This target is a DUF7344 domain-containing protein from Halobacteria, and the chain shown may be one domain of a longer protein. The binder is a 64-residue minibinder whose two main helices, helix 1 and helix 2, carry the residues that matter here.

Target sequence: MTQQQLYPREIDDLLNLIANHRRRSVLSYFRDSTADVTSVSTLANEISDQCPGDAERVARQLHHSALPRLADAGVVDYDARSNVVQYRGHTELEILLDGIADL

The site lies on target helices, running from Gln3 to Arg24 and from Glu92 to Ile100, and ends in a short loop, Ala101 to Leu103. It is mostly greasy, with Ile11, Leu14, Leu15, Ile18, Ile95, Leu96 and Ile100. Acidic residues dot it: Glu10, Asp12, Glu92, Asp98 and Asp102.

Starting binder: MSEEEVRRFIRKQFRMVMKWLKEDAGEEELDEEAEAALASRAYRRVEPSMLRLVAVIEKKQQNQ

In silico complex, binder last:
Amino acid sequence: MTQQQLYPREIDDLLNLIANHRRRSVLSYFRDSTADVTSVSTLANEISDQCPGDAERVARQLHHSALPRLADAGVVDYDARSNVVQYRGHTELEILLDGIADL
Amino acid sequence: MSEEEVRRFIRKQFRMVMKWLKEDAGEEELDEEAEAALASRAYRRVEPSMLRLVAVIEKKQQNQ
């Protein structure tokens, strides 16, 4: 019987990455957008009606939590000094989001 | 991996997705009818995506 290094860890990591509502909102923004570069302030304004708090609070949480987490996963490039976010893409993550996005 | 094993794994992961969807609804409890409708709709959307994702990951691992 063959034991394989299987998808459960990879899928679990992807699920954990999108478990946070703000991270899902950021990814949905880029999924629906024709551009893969935006500012943190634009992003915060666009997703603020989906998140608790006003756009200023959303922007702070993006700076301190959601964007660093996505950057650590290689999903975005994030420069806190220039306020630029570039979506790098992630094939497996996008497949998962297609199933979840209309929920 | 067999189709049955994959489906069992997907049902297990689906509980996590339902947890997020209920958290997104906030502190208010969904009534039973609304929760059942959400669960049915969510599973119909998530299962095909998870099956595709499993196939993509398995193909990558076979090519390594």
């Amino acid at each position: 019987m063959t034991q394989q290094q299987l998808y459960p860890r990879e899928i679990d990591d992807l699920l954990n990455l999108i478990a946070n509502h703000r991270r899902r909102s950021v990814l949905s923004y880029f999924r629906d957008s024709t551009a893969d570069v935006t500012s943190v302030s634009t992003l915060a304004n666009e997703i603020s009606d989906q998140c608790p708090g006003d756009a200023e609070r959303v922007a702070r949480q993006l700076h301190h939590s959601a964007l660093p987490r996505l950057a650590d996963a290689g999903v975005v490039d994030y420069d806190a000094r220039s306020n630029v976010v570039q979506y790098r893409g992630h094939t497996e993550l996008e497949i998962l989001l297609d199933g979840i996005a209309d929920l | 991996m067999s189709e049955e094993e994959v489906r069992r794994f997907i049902r297990k992961q689906f509980r996590m997705v339902m947890k997020w969807l209920k958290e997104d609804a906030g502190e208010e409890e969904l009534d039973e009818e609304a929760e059942a409708a959400l669960a049915s709709r969510a599973y119909r959307r998530v299962e095909p995506s998870m099956l595709r994702l499993v196939a993509v990951i398995e193909k990558k691992q076979q090519n390594q």

Structures and binding effects here are computed, not measured, and any of them could be wrong. The starting binder has no reliably predicted pose, so its contacts can't be read. It is the first reference; each variant is built on the current reference and replaces it only if predicted to bind more tightly.

What happens when helix 2 of the binder takes three swaps, serine 49 to asparagine, leucine 53 to phenylalanine and lysine 60 to glutamate?

Result: the variant is computed to be unfavorable, and the reference stays. Neither version has a dependable pose, so contacts can't explain it. Lysine to glutamate reverses a charge, which may matter near an acidic site, but the three swaps can't be separated.

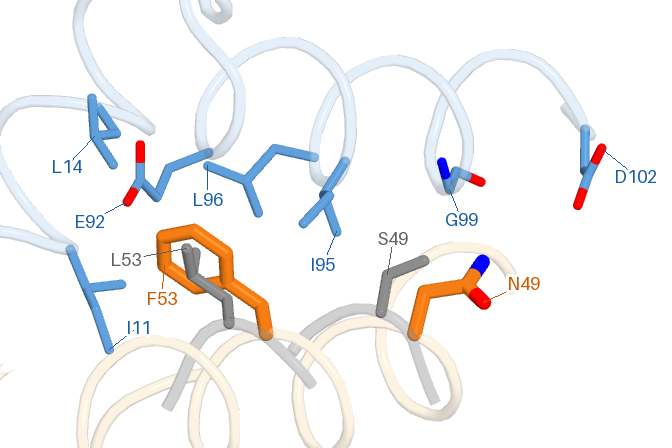
Serine 49 to asparagine and leucine 53 to phenylalanine, with the old side chains gray, the new ones orange and target residues such as Ile11, Leu14, Ile95 and Leu96 blue. Throughout, dashed lines are the polar contacts of just the one model drawn; only those that persist from model to model count as bonds in the text.

Does arginine 52 to lysine, a single swap on helix 2, change anything?

Result: computed binding barely moves, and the reference stays. The new Lys52 is modelled against target Ile95; the old contact is unknown. Both side chains are long and positively charged, which probably explains the small effect.

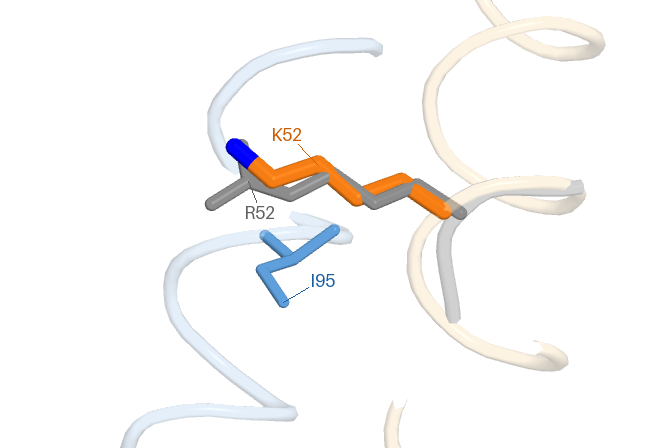
Arginine 52 to lysine, drawn with target Ile95.

What about trimming helix 2 with leucine 53 to valine alone?

Result: predicted binding is about level with the reference, which is kept. No trustworthy contacts exist before or after. Valine is smaller but still greasy, so the character of the position is likely preserved.

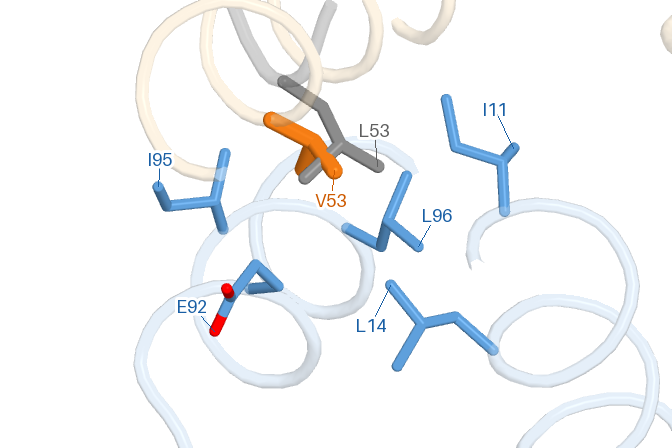
Leucine 53 to valine, drawn with target Ile11, Leu14, Glu92, Ile95 and Leu96.

How does the binder respond to glutamine 13 to asparagine on helix 1, plus leucine 53 to glutamine and glutamate 58 to serine on helix 2?

Result: this variant is predicted to bind more weakly and is dropped. The poses are too uncertain to show why. One plausible cost is the polar glutamine replacing greasy Leu53, though any of the three could be responsible.

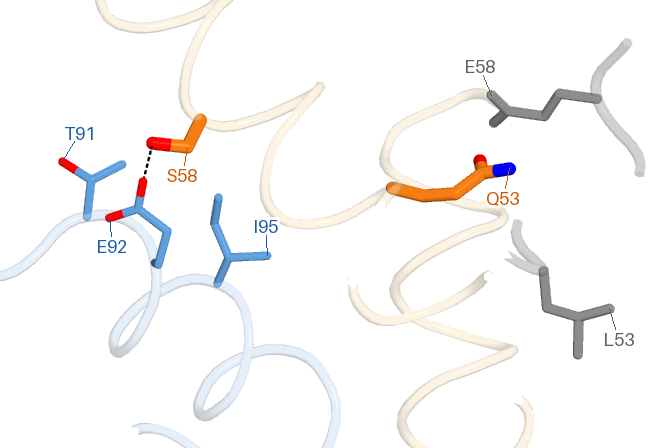
Leucine 53 to glutamine and glutamate 58 to serine, with the old binder laid onto the new pose beside target Thr91, Glu92 and Ile95.

Can the binder give up three charges, through aspartate 24 to serine on helix 1 and arginine 41 to alanine and lysine 60 to alanine on helix 2?

Result: computed binding goes down, so the reference stands. Again there are no reliable contacts to compare. Losing two positive charges could weaken attraction to an acidic site, but the swaps came together.

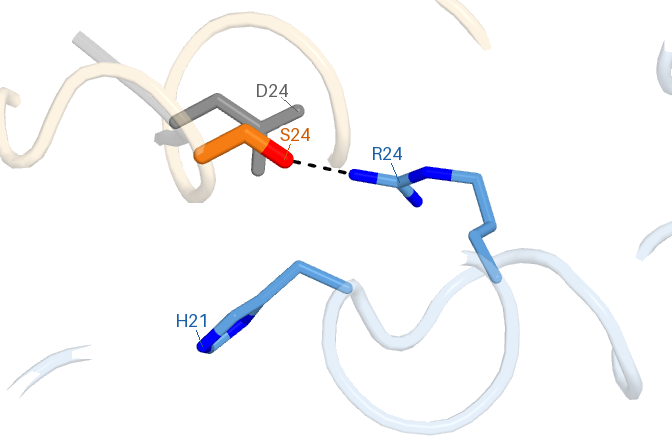
Aspartate 24 to serine, drawn with target His21 and Arg24.

What if glutamine 13 becomes glutamate on helix 1, while arginine 45 becomes methionine and isoleucine 57 becomes lysine on helix 2?

Result: the combination is computed to be unfavorable and goes no further. With no firm pose on either side, the cause stays open. A negative charge gained and a positive one lost may both suit an acidic site poorly.

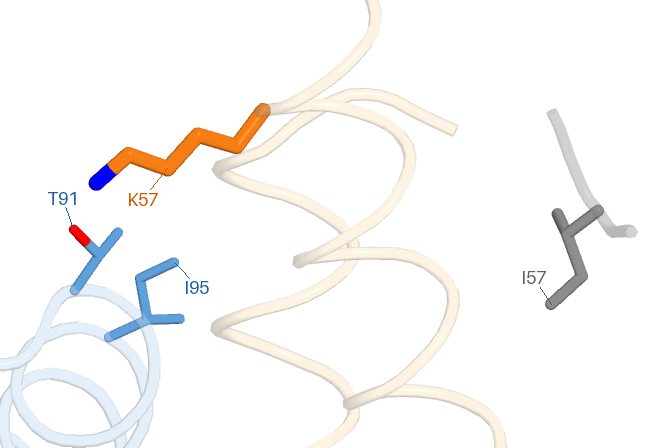
Isoleucine 57 to lysine, with the old binder laid onto the new pose beside target Thr91 and Ile95.

Is helix 2 better off less charged and greasier, with arginine 41 to alanine, arginine 45 to tyrosine and serine 49 to isoleucine?

Result: the variant is predicted to bind more weakly, leaving the reference in place. Its contacts can't be read with confidence. The lost arginine charges are a possible reason, but the bulk added at position 49 is an equally open one.

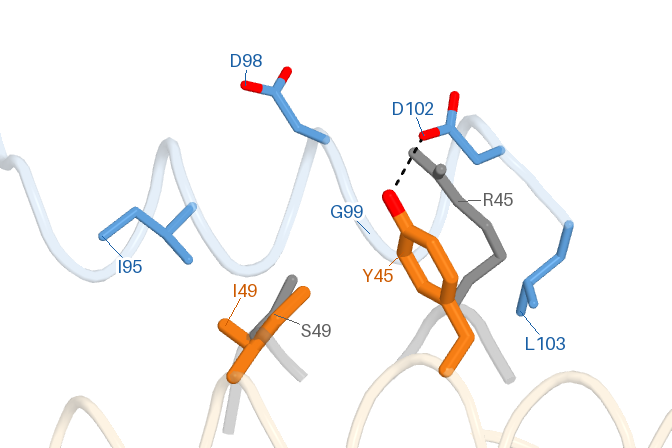
Arginine 45 to tyrosine and serine 49 to isoleucine, drawn with target Ile95, Asp98, Gly99, Asp102 and Leu103.

Would longer, more flexible side chains help helix 1, with valine 6 to methionine and valine 17 to methionine?

Result: computed binding falls, and both valines are kept. No dependable contacts show what changed. Both residue types are greasy, so polarity isn't the obvious issue; size may be.

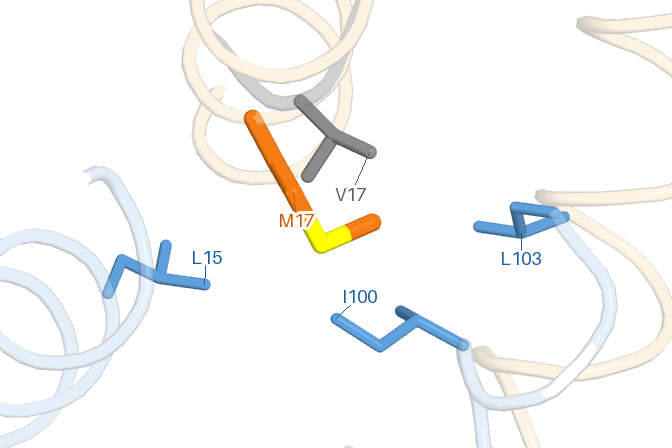
Valine 17 to methionine, drawn with target Leu15, Ile100 and Leu103.

What do glutamate 4 to alanine on helix 1, serine 49 to alanine and glutamine 61 to histidine on helix 2 do together?

Result: the variant is computed to be favorable, and all three swaps carry forward into a new reference. In its modelled pose, His61 packs against target Tyr7 and hydrogen-bonds to target Glu10. Ala49 only grazes Ile95 and Gly99, and Ala4 has no lasting contact. His61 has the clearest contacts, but no variant isolates its share.

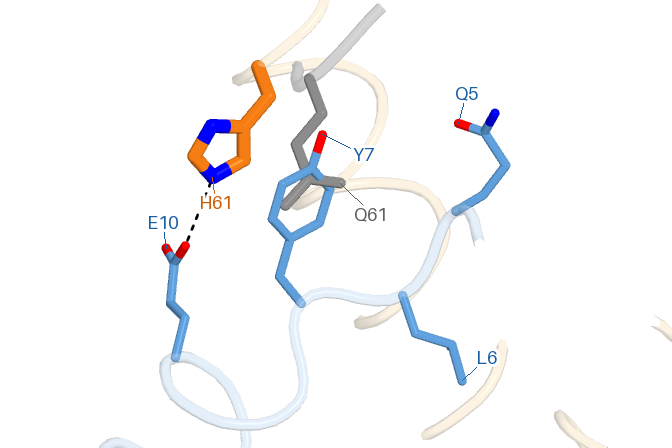
Glutamine 61 to histidine, drawn with target Gln5, Leu6, Tyr7 and Glu10.

What does glutamine 13 to leucine do on helix 1, as the only swap?

Result: it is predicted to bind far more tightly, and Leu13 joins the reference. Both the old and new side chains rest on target Leu15, but a greasy leucine should suit that neighbor better than polar glutamine. The pose also shifts: binder Met1 now reaches target Ile11, while Lys12 touches Leu15 and forms a salt bridge with Asp12.

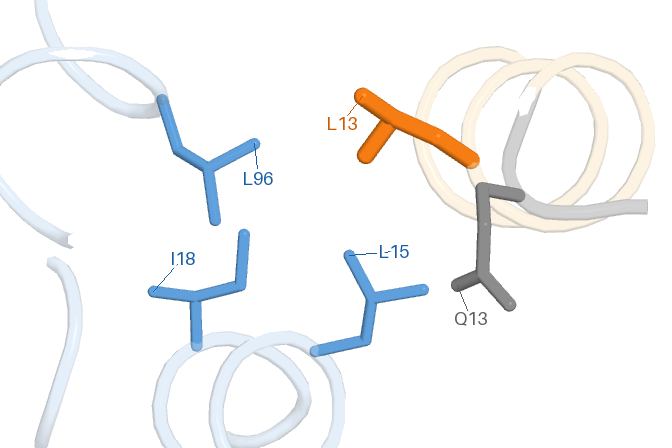
Glutamine 13 to leucine, with the old binder laid onto the new pose beside target Leu15, Ile18 and Leu96.

Can neighboring positions on helix 1 go further, with lysine 12 to arginine and leucine 13 to phenylalanine?

Result: computed binding goes up again, and both swaps are kept. Arg12 holds the salt bridge with target Asp12 and the contact with Leu15, and adds a hydrogen bond to Asn16. Phe13 still touches Leu15 and extends to Ile18, Leu96 and Ile100, probably because its ring is larger. Elsewhere, binder Trp20 loses Ala19 and Arg45 loses a hydrogen bond to the Ala101 backbone. The two swaps' shares can't be split.

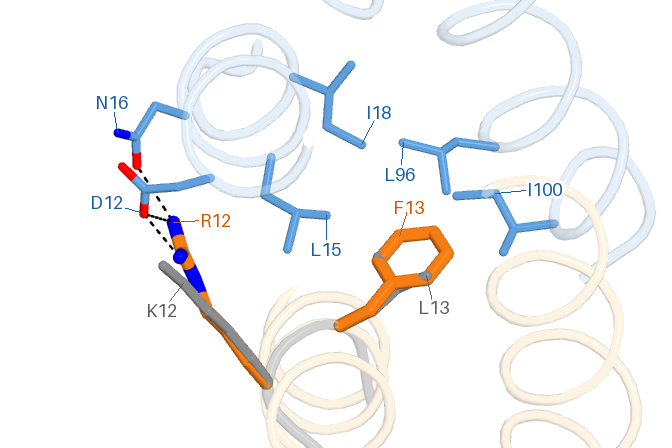
Lysine 12 to arginine and leucine 13 to phenylalanine, drawn with target Asp12, Leu15, Asn16, Ile18, Leu96 and Ile100.

How does the binder take methionine 1 to leucine in its opening loop, with phenylalanine 9 to tryptophan and methionine 16 to valine on helix 1?

Result: the variant is predicted to bind far more weakly, and the reference stays. Leu1 keeps target Tyr7 but loses Pro8 and Ile11. Trp9 gains Tyr7 but gives up Asp12 and Leu15, and Val16 keeps Ala19 but not Leu15. Arg45 also loses its contacts with Asp98 and Gly99. Changed side-chain size may disturb the packing, though no single swap can be blamed.

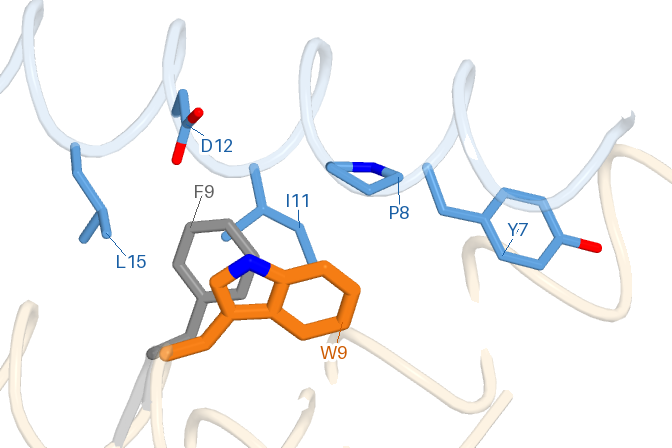
Phenylalanine 9 to tryptophan, drawn with target Tyr7, Pro8, Ile11, Asp12 and Leu15.

What if phenylalanine 9 becomes tyrosine and arginine 12 becomes leucine on helix 1, with arginine 52 to lysine on helix 2?

Result: computed binding is essentially unchanged, and the reference is retained. Tyr9 keeps phenylalanine's packing and adds hydrogen bonds to target Asp12 and the Pro8 backbone. Leu12 still touches Leu15 but, being uncharged, loses the salt bridge with Asp12, along with the Asn16 hydrogen bond. Lys52 stays on Ile95. Gains and losses may roughly cancel.

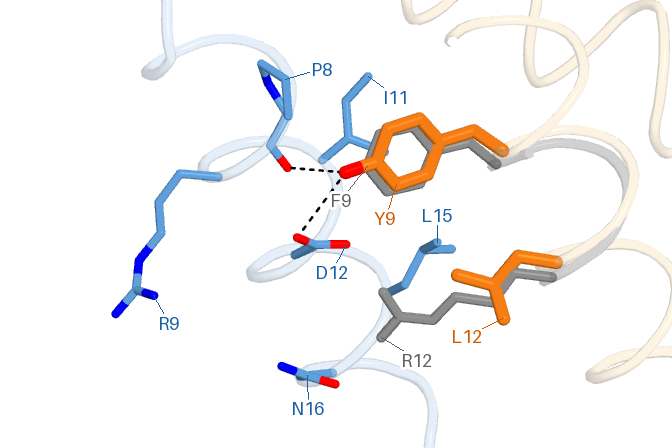
Phenylalanine 9 to tyrosine and arginine 12 to leucine, drawn with target Pro8, Arg9, Ile11, Asp12, Leu15 and Asn16.

Does greasy bulk move well from one helix to the other, with phenylalanine 9 to valine on helix 1 and valine 54 to leucine on helix 2?

Result: the pair is predicted to bind about as well as the reference, which remains. Val9 keeps only target Ile11, losing Pro8, Asp12 and Leu15. Leu54 now packs firmly on Ile11, which Val54 merely brushed, and binder Arg8 gains a salt bridge with Asp12. These new contacts may offset the smaller side chain at position 9.

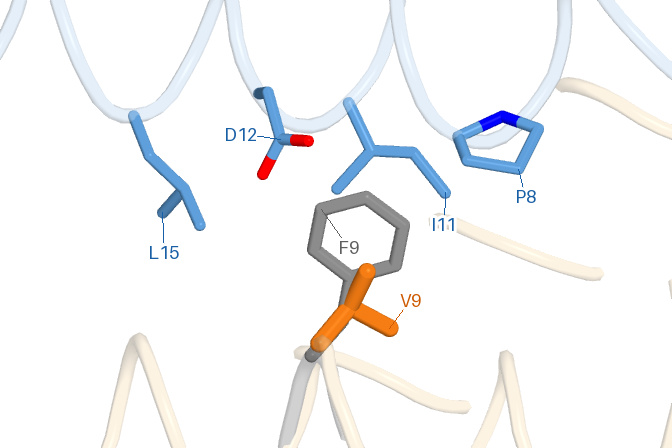
Phenylalanine 9 to valine, drawn with target Pro8, Ile11, Asp12 and Leu15.

How do leucine 21 to valine on helix 1 and arginine 45 to tyrosine on helix 2 fare near the target's final loop?

Result: there is no clear change in computed binding, so neither is adopted. Val21 stays on target Leu103. Tyr45 also keeps Leu103 and gains Ile100, but loses Gly99 and arginine's hydrogen bonds to the Asp98 and Gly99 backbone. New greasy contact may make up for lost polar contact.

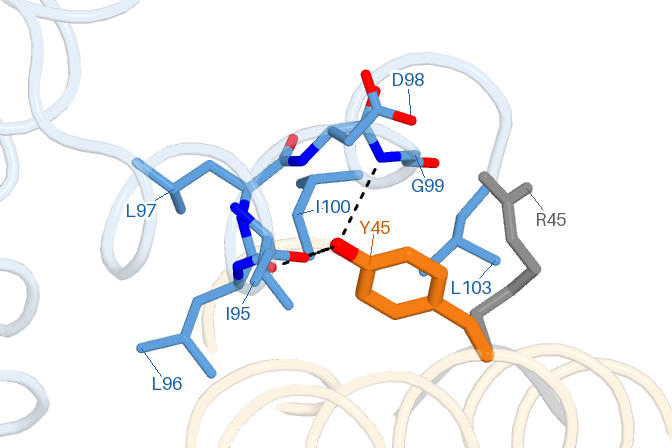
Arginine 45 to tyrosine, drawn with target Ile95, Asp98, Gly99, Ile100 and Leu103.

What follows from glutamate 5 to tyrosine and leucine 21 to aspartate on helix 1, with alanine 42 to lysine on helix 2?

Result: the variant is computed to be strongly unfavorable and is set aside. Asp21 loses the contact with target Leu103, as might be expected when a charge replaces a greasy side chain. Tyr5 trades a faint touch on Pro8 for packing on Gln5, and Lys42 packs on Leu103. Binder Met1 also loses Pro8 and Ile11. The swaps remain entangled.

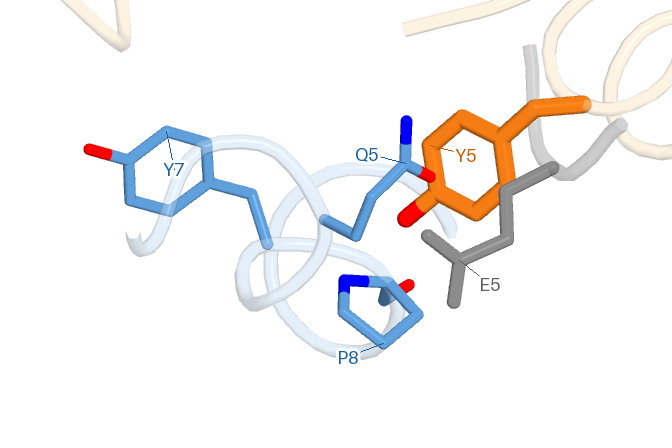
Glutamate 5 to tyrosine, drawn with target Gln5, Tyr7 and Pro8.

Can helix 2 do without two of its larger side chains, with methionine 50 to leucine and histidine 61 to alanine?

Result: the variant is predicted to bind more weakly, and the reference is unchanged. Leu50 only skims target Ile11 and Leu96, where Met50 packed on Ile11 and Leu15. Ala61 still touches Tyr7 but can't keep the hydrogen bond to Glu10, since its side chain has no polar group. Either loss could contribute.

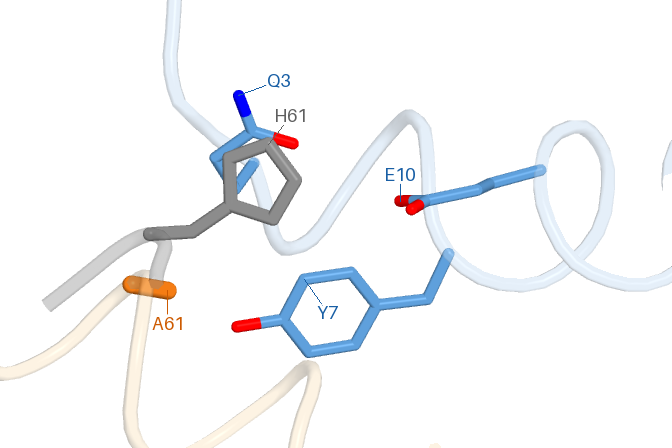
Histidine 61 to alanine, drawn with target Gln3, Tyr7 and Glu10.

The overall best is therefore the variant with Arg12 and Phe13, which also carries Ala4, Ala49 and His61. It is predicted to bind far more tightly than the starting binder, with a confidently modelled interface.

Final binder: MSEAEVRRFIRRFFRMVMKWLKEDAGEEELDEEAEAALASRAYRRVEPAMLRLVAVIEKKHQNQ

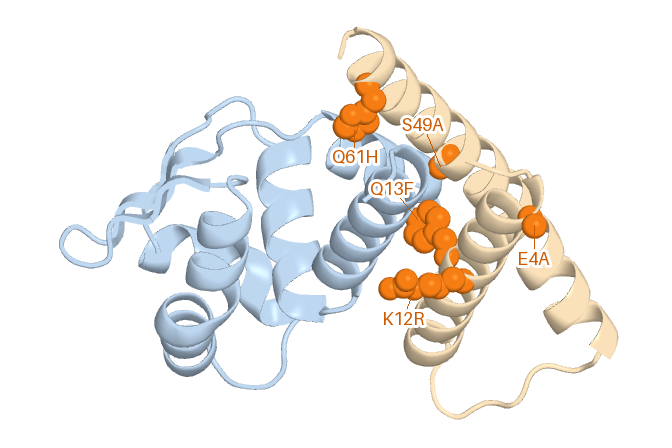
The whole final complex, with the target pale blue, the binder pale orange and the side chains that differ from the start shown as orange spheres.

What does this target want from a binder? The predictions favor a greasy core on helix 1, centered on position 13. Leucine there is the one clearly isolated gain, and phenylalanine came with a further gain alongside Arg12. Asparagine and glutamate at 13 appeared only in weaker combinations. Phe9, Met16, Val17 and Trp20 extend this surface. Position 9 seems to tolerate tyrosine or valine in company, while tryptophan appeared in a much weaker combination.

On helix 2, Met50, Leu53 and Ile57 meet the greasy side of the target. Valine at 53 looks acceptable; glutamine and phenylalanine there came only in unfavorable sets. A small residue seems to suit position 49.

Around that core, positive or polar side chains can answer the target's acids: Arg12 for Asp12, Lys60 for Glu92 and His61 for Glu10. None looks proven essential, since leucine at 12 and tyrosine at 45 both appeared in variants that held level. Near target Leu103, position 21 is best kept greasy. The predictions advise caution about putting acidic side chains at 13, 21 or 60, though the evidence at each comes from combined swaps.